Substitutions in a nanobody designed against a DUF1934 protein

The target is a DUF1934 domain-containing protein from Mycoplasmatota: MRVKFSSLIKSPQSEDQKIAFESKLEKEEEISIDTQEPFTSYTFTNPENKGVLRIEIYNNKALLITEFSTIVLDKEQKHTIEYNTTYGQMFLESSLQLLSKTENEVNIHYSLYTLKGELVGQYFVVLEIEN

The starting binder is a nanobody, numbered sequentially along its chain: QVQLQESGGGLVQAGGSLRLSCAASAAISRPFLMGWYRQAPGKERAAAAAADIEGDTFAADSVKGRFTISRDNAKNTVYLQMNSLKPEDTAVYYCAADIVDILQRTYWGQGTQVTVSS

Predicted complex (target, then binder):
């Protein structure tokens, strides 16, 4: 099983960027022990830096998990995101605009803000699943 | 393709000053964090100073009080004012810019030499 990952990135005073790659996918259907919510996990590697990405899709939320942060995206509320840097921990606020999932496609549109409300970026993530 | 444009290095006598600048290209996302690392001869690259998008600054203990970082968000540019320079400050200074996205990318400049003579 493989995934085609892409992210369109829009940020203030910068040109739009698009990142895309294809990778081997580990997809699992799971149930959260804590909340009993069903979710699908999508785990794959960025081929450029060998970094592992884990994306968990629930009915009304998503977790975007990397070694540097977990971005929590929730349809009903904003979340504070801890982002680790060489200079220490920094904090951002997430806002989810769209979360959709089909058998072969996941779409995640979200924004990140500073705690003072400055827009850091808008992100348009697509997973295309190839069986 | 040049993603970070550095300038301002050179040779200076001890006690002197230099100002470095680094501009992020519009071809990359607006960096959340921009700053400077330095690598002295025979040493590992180490963080020197950085500024975030809100203007909060960070500096290594070895440069506090002597180096001042500032950021111009309209130009996506950071400036490092280096005062009271010492021979120990001799290093290649690298601009670095952190992009916050799902991939957590860092862009690096080519480096600029700073040489402080006694």
């Amino acid at each position: 099983m493989r995934v085609k990952f892409s992210s369109l990135i829009k940020s203030p005073q910068s040109e739009d960027q698009k990142i895309a790659f294809e990778s081997k996918l580990e997809k699992e259907e799971e149930i959260s022990i804590d909340t009993q919510e069903p979710f699908t996990s999508y785990t794959f590697t960025n081929p450029e830096n060998k970094g592992v990405l884990r994306i968990e899709i629930y009915n009304n939320k998503a977790l975007l998990i990397t070694e540097f942060s977990t971005i929590v995206l929730d349809k009903e509320q904003k979340h504070t995101i801890e982002y680790n840097t060489t200079y220490g921990q920094m904090f951002l606020e997430s806002s989810l605009q769209l979360l959709s999932k089909t058998e072969n496609e996941v779409n995640i549109h979200y924004s990140l803000y500073t705690l003072k409300g400055e827009l850091v970026g808008q992100y348009f993530v697509v997973l295309e699943i190839e069986n | 393709q040049v993603q970070l444009q550095e300038s301002g290095g050179g040779l200076v006598q001890a006690g002197g000053s230099l100002r470095l600048s680094c501009a992020a290209s519009a071809a990359i996302s607006r960096p959340f964090l921009m700053g400077w690392y330095r690598q002295a001869p025979g040493k590992e690259r180490a963080a020197a100073a950085a500024a975030d998008i809100e203007g909060d600054t960070f500096a290594a203990d070895s440069v506090k009080g002597r180096f001042t970082i500032s950021r111009d968000n309209a130009k996506n540019t950071v400036y490092l004012q280096m005062n009271s320079l010492k021979p120990e400050d001799t290093a290649v200074y690298y601009c670095a810019a952190d992009i916050v996205d799902i991939l957590q990318r860092t862009y690096w400049g080519q480096g600029t030499q700073v040489t402080v003579s006694s």

All structures and binding effects described here are computed predictions, not measurements.

Up, down or flat: how does V100F affect binding?

Prediction: Flat. In CDR3, binder V100 rests against target Y83 and L92, and its backbone hydrogen-bonds to target Y123. Phenylalanine keeps all this and also reaches target S69 and L112. There seems to be room for a ring but no reward for it, so valine stays.

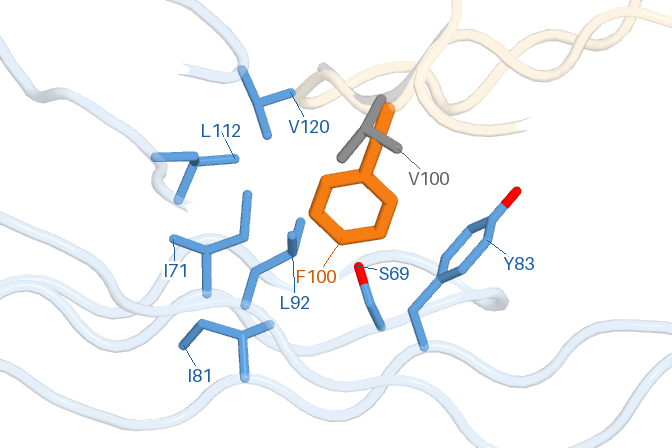
V100F, with the old side chain gray, the new one orange, and target residues including Y83, L92 and L112 blue. Dashes in these pictures mark polar contacts in a single prediction; the description keeps to bonds found in a majority of the models.

Imagine a mutant that differs from the best design so far only by Y107F. How would its affinity compare?

Prediction: Roughly unchanged. Binder Y107 only grazes target Q17, and without its hydroxyl it has no lasting contact. Apparently there is little to lose, and tyrosine remains.

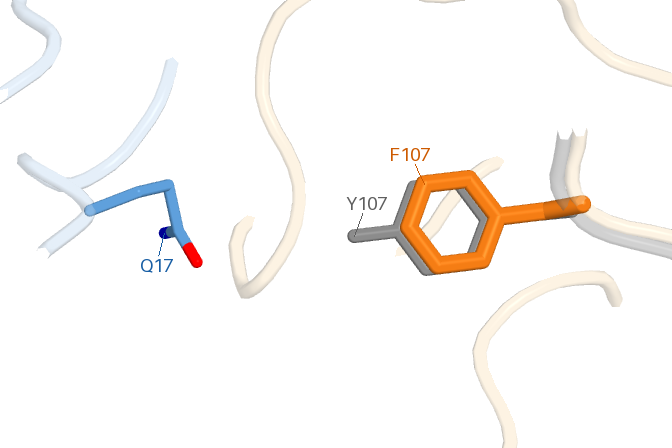
Y107F beside target Q17.

Does E54G+F58T reduce affinity?

Prediction: Yes, affinity seems to decrease. In CDR2, binder E54 hydrogen-bonds to target T114 and lies along K116, while glycine hardly reaches either. Threonine gives up binder F58's contact with the ring of target Y87. Either loss could matter, and neither substitution is kept.

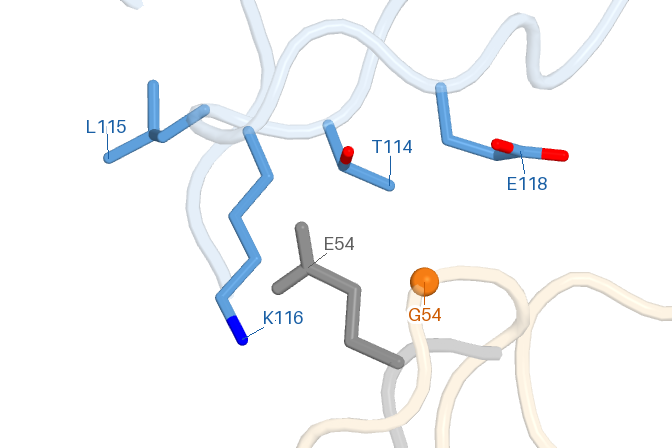
E54G with target T114, K116 and E118.

Would F58I+L103V bind any differently from the best design so far?

Prediction: No, essentially no differently. Binder I58 still meets target Y87, and binder V103 holds on to target F5 and I19 while losing L53. Smaller hydrophobic side chains probably preserve enough nonpolar contact, but the pair is not adopted.

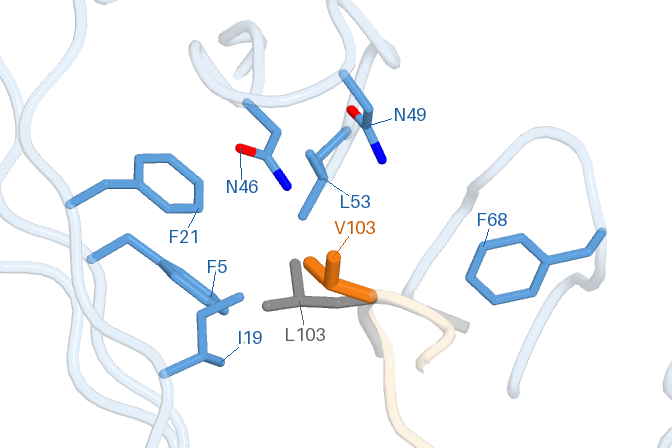
L103V near target F5, I19 and L53.

Does A26K send binding up, down or neither?

Prediction: Up. In CDR1, binder K26 keeps alanine's backbone-to-backbone hydrogen bond with target E15 but no longer nestles against that residue. The contacts do not explain the gain, though lysine's positive charge may suit the nearby glutamate. A26K is carried forward.

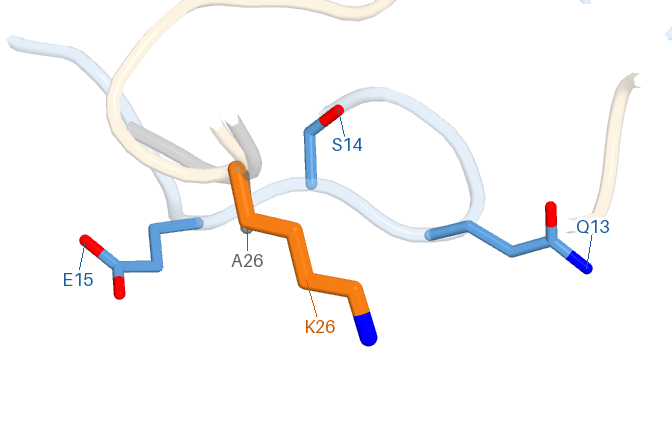
A26K alongside target Q13, S14 and E15.

Suppose the best design so far receives D101G+R105K. How would its affinity compare?

Prediction: Higher. Binder D101 lies against target I9 and Y123, whereas glycine makes a backbone hydrogen bond to target Y83. Binder position 105 trades contact with target I19 for a salt bridge to target E48. Removing a carboxylate from largely nonpolar surroundings may help, as may the new charge pair, but their effects cannot be separated. Both substitutions are kept.

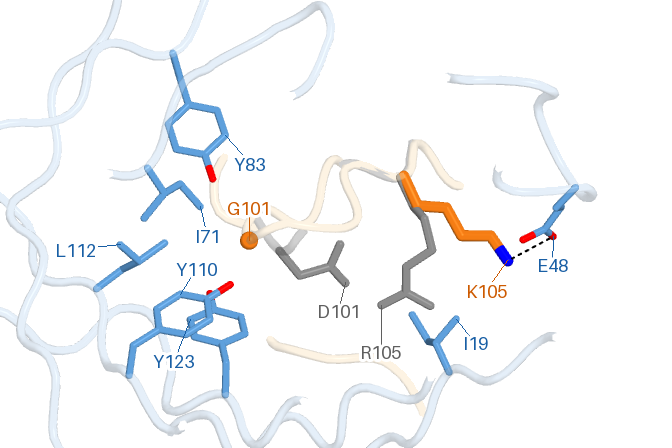
D101G+R105K with target I19, E48, Y83 and Y123.

Does S29D+E54S lower affinity?

Prediction: Yes, it appears to fall. Binder S29 hydrogen-bonds to target Q17 through both backbone and side chain, while aspartate merely brushes target S14. Neighboring CDR1 backbone bonds to target S11, S14 and E15 also vanish. Since binder S54 retains the bond to target T114, the disturbed CDR1 is the likelier cause, though this is not isolated. The pair is dropped.

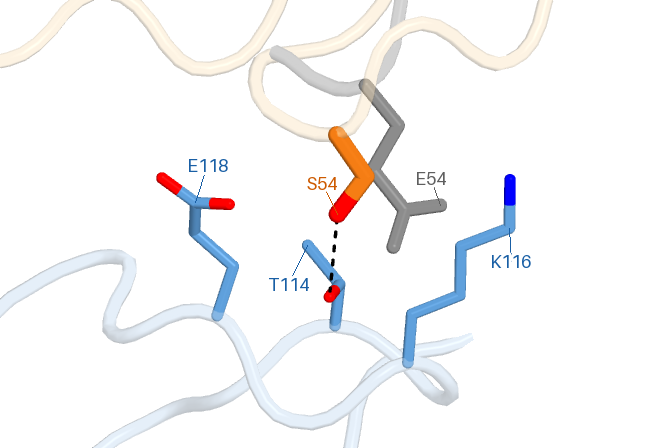
E54S near target T114, K116 and E118.

Would S29P change how tightly the binder holds the target?

Prediction: No, not appreciably. Proline cannot donate serine's hydrogen bonds, but it sits against target I9 and Q17, and binder A27 gains a backbone bond to that glutamine. These changes may offset each other. Serine stays.

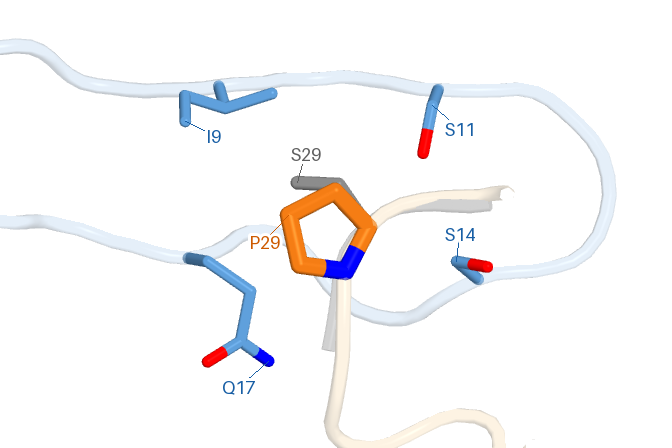
S29P with target I9, S11, S14 and Q17.

Up, down or flat: what does A50V+E54D do to binding?

Prediction: Up. Binder V50 touches target Y87 as alanine did. Binder D54 keeps glutamate's contacts with target T114 and K116, and remains near the like charge of E118. Elsewhere, binder F32 gains target T85 and V120, and binder K26 bonds to the backbone of target Q13. A subtly closer fit is plausible, with neither substitution earning sole credit. Both are carried forward.

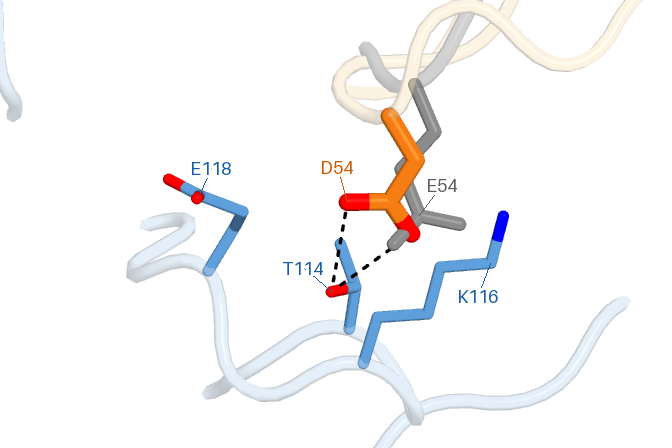
E54D beside target T114, K116 and E118.

Picture the best design so far with only V100A added. How would its affinity compare?

Prediction: Lower. Alanine still touches target Y83 but loses target L92 and the backbone bond to Y123. Given that phenylalanine was tolerated earlier, this position seems to need at least valine's bulk. Valine is retained.

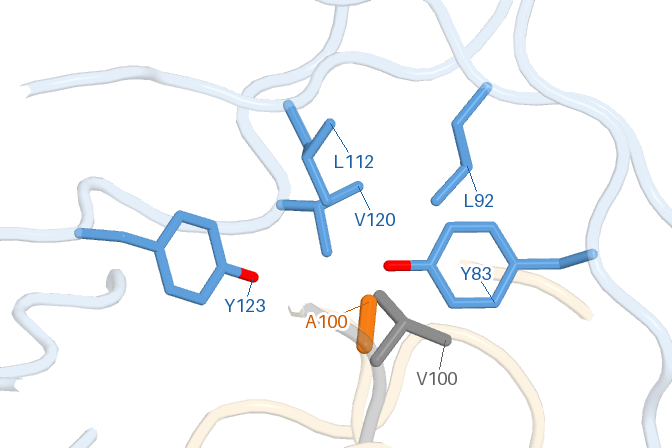
V100A among target Y83, L92 and Y123.

Does L33V+T106G weaken binding?

Prediction: Yes, sharply. Binder V33 keeps leucine's contact with target M90 and adds Y87, but glycine removes binder T106's contact with target T86. Binder Y37, in the framework, also loses its hydrogen bond to T86. A looser hold on this target loop, perhaps with a floppier CDR3, could account for the drop. The mutant is set aside.

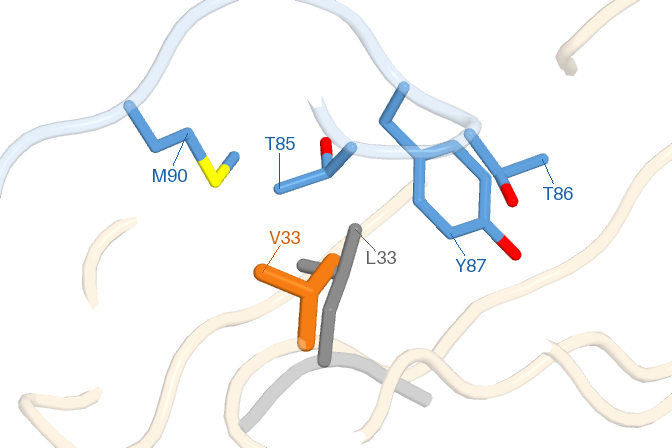
L33V with target T85, T86, Y87 and M90.

Would D56G leave the binder binding any differently?

Prediction: Yes, more weakly. Binder D56 in CDR2 forms a salt bridge with target K116, and glycine offers no stable contact in its place. This lone substitution suggests that the charge pair matters, although added flexibility could contribute. Aspartate stays.

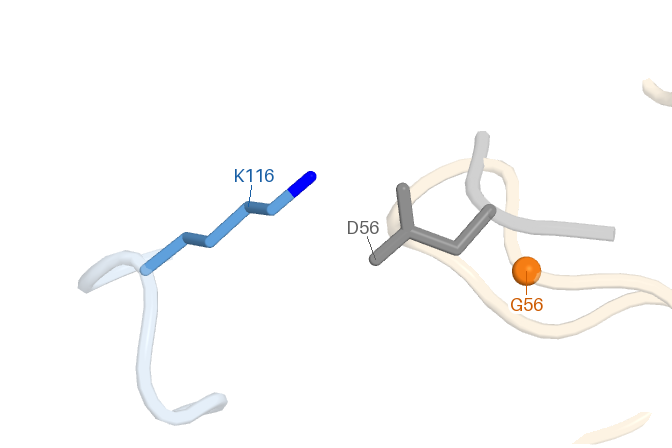
D56G beside target K116.

Is binding up, down or flat with L33F+Y107W?

Prediction: Far down. Binder F33 extends beyond target M90 to T85 and Y87, while binder W107 leans on target Q17 without tyrosine's hydrogen bond. Binder Y37 again loses its bond to target T86, gaining one to Y87. The bigger rings may displace well-placed polar groups, though the blame cannot be divided. Neither is kept.

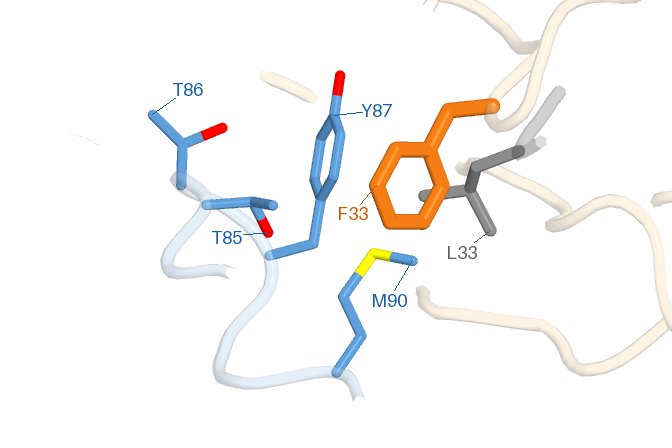
L33F near target T85, T86, Y87 and M90.

Imagine adding R30Y+F58R to the best design so far. How would affinity compare?

Prediction: Lower. Binder Y30 preserves the backbone bonds to target S11 and S14 but lacks arginine's bond to the backbone of target L119. Binder R58 only skims target Y87 and M90, which phenylalanine covered. This fits a hydrophobic preference at position 58, but either substitution could be responsible, and both are discarded.

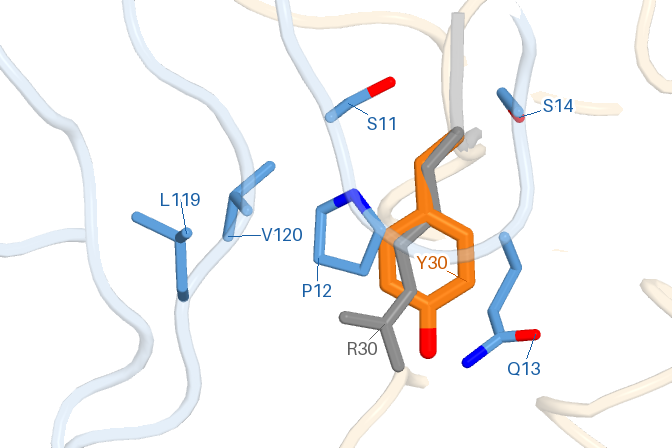
R30Y with target S11, P12, Q13, S14 and L119.

Does F32K+D54E reduce affinity?

Prediction: Yes, it seems to fall steeply. Binder F32 in CDR1 sits among target T85, M90, L92 and V120, of which lysine keeps only M90 and L92. Binder E54 still bonds to target T114 and was present in earlier designs, so a charge in that hydrophobic patch is the stronger suspect, though the reversion may add to the cost. The pair is not adopted.

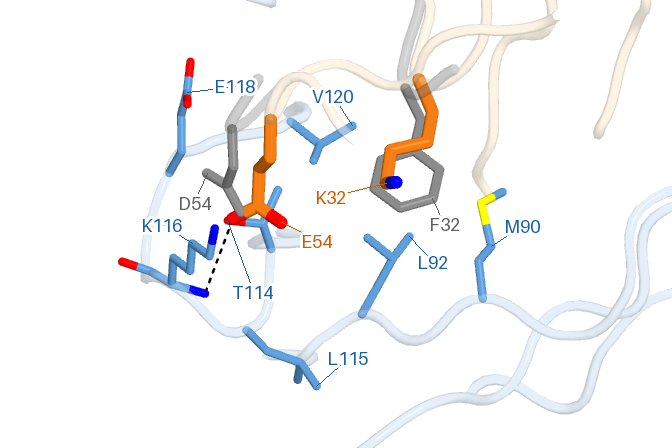
F32K+D54E among target M90, L92, T114, K116 and V120.

The best design overall carries A26K+A50V+E54D+D101G+R105K and is predicted to bind far better than the start, with a confidently modelled interface: QVQLQESGGGLVQAGGSLRLSCAASKAISRPFLMGWYRQAPGKERAAAAVADIDGDTFAADSVKGRFTISRDNAKNTVYLQMNSLKPEDTAVYYCAADIVGILQKTYWGQGTQVTVSS

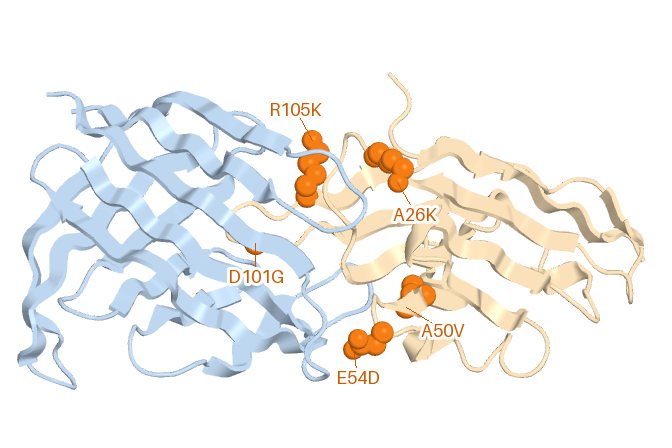
The final complex, with the target pale blue, the binder pale orange and side chains that differ from the start as orange spheres.

What does this target want from a binder?

The predictions favor hydrophobic side chains on its nonpolar surfaces. Binder I102 and L103 cover the strands around target F5, binder V100 and F32 meet target L92, and binder V50 and F58 flank target Y87. Position 100 appears to need valine's bulk or more, while I58 and V103 are tolerated together. Around these, the favored design has CDR1 hydrogen bonds to the target stretch from S11 to Q17, binder Y37 bonded to target T86, and binder D54 and D56 facing target T114 and K116. In the binder, K26 is favored on its own, while G101 with K105 and V50 with D54 are supported only as pairs.

The predictions argue against shrinking binder V100 to alanine or removing the D56 salt bridge. Less certainly, because the substitutions came in pairs, they disfavor charge at binder positions 29, 32 and 58, and resizing L33 alongside changes at 106 or 107.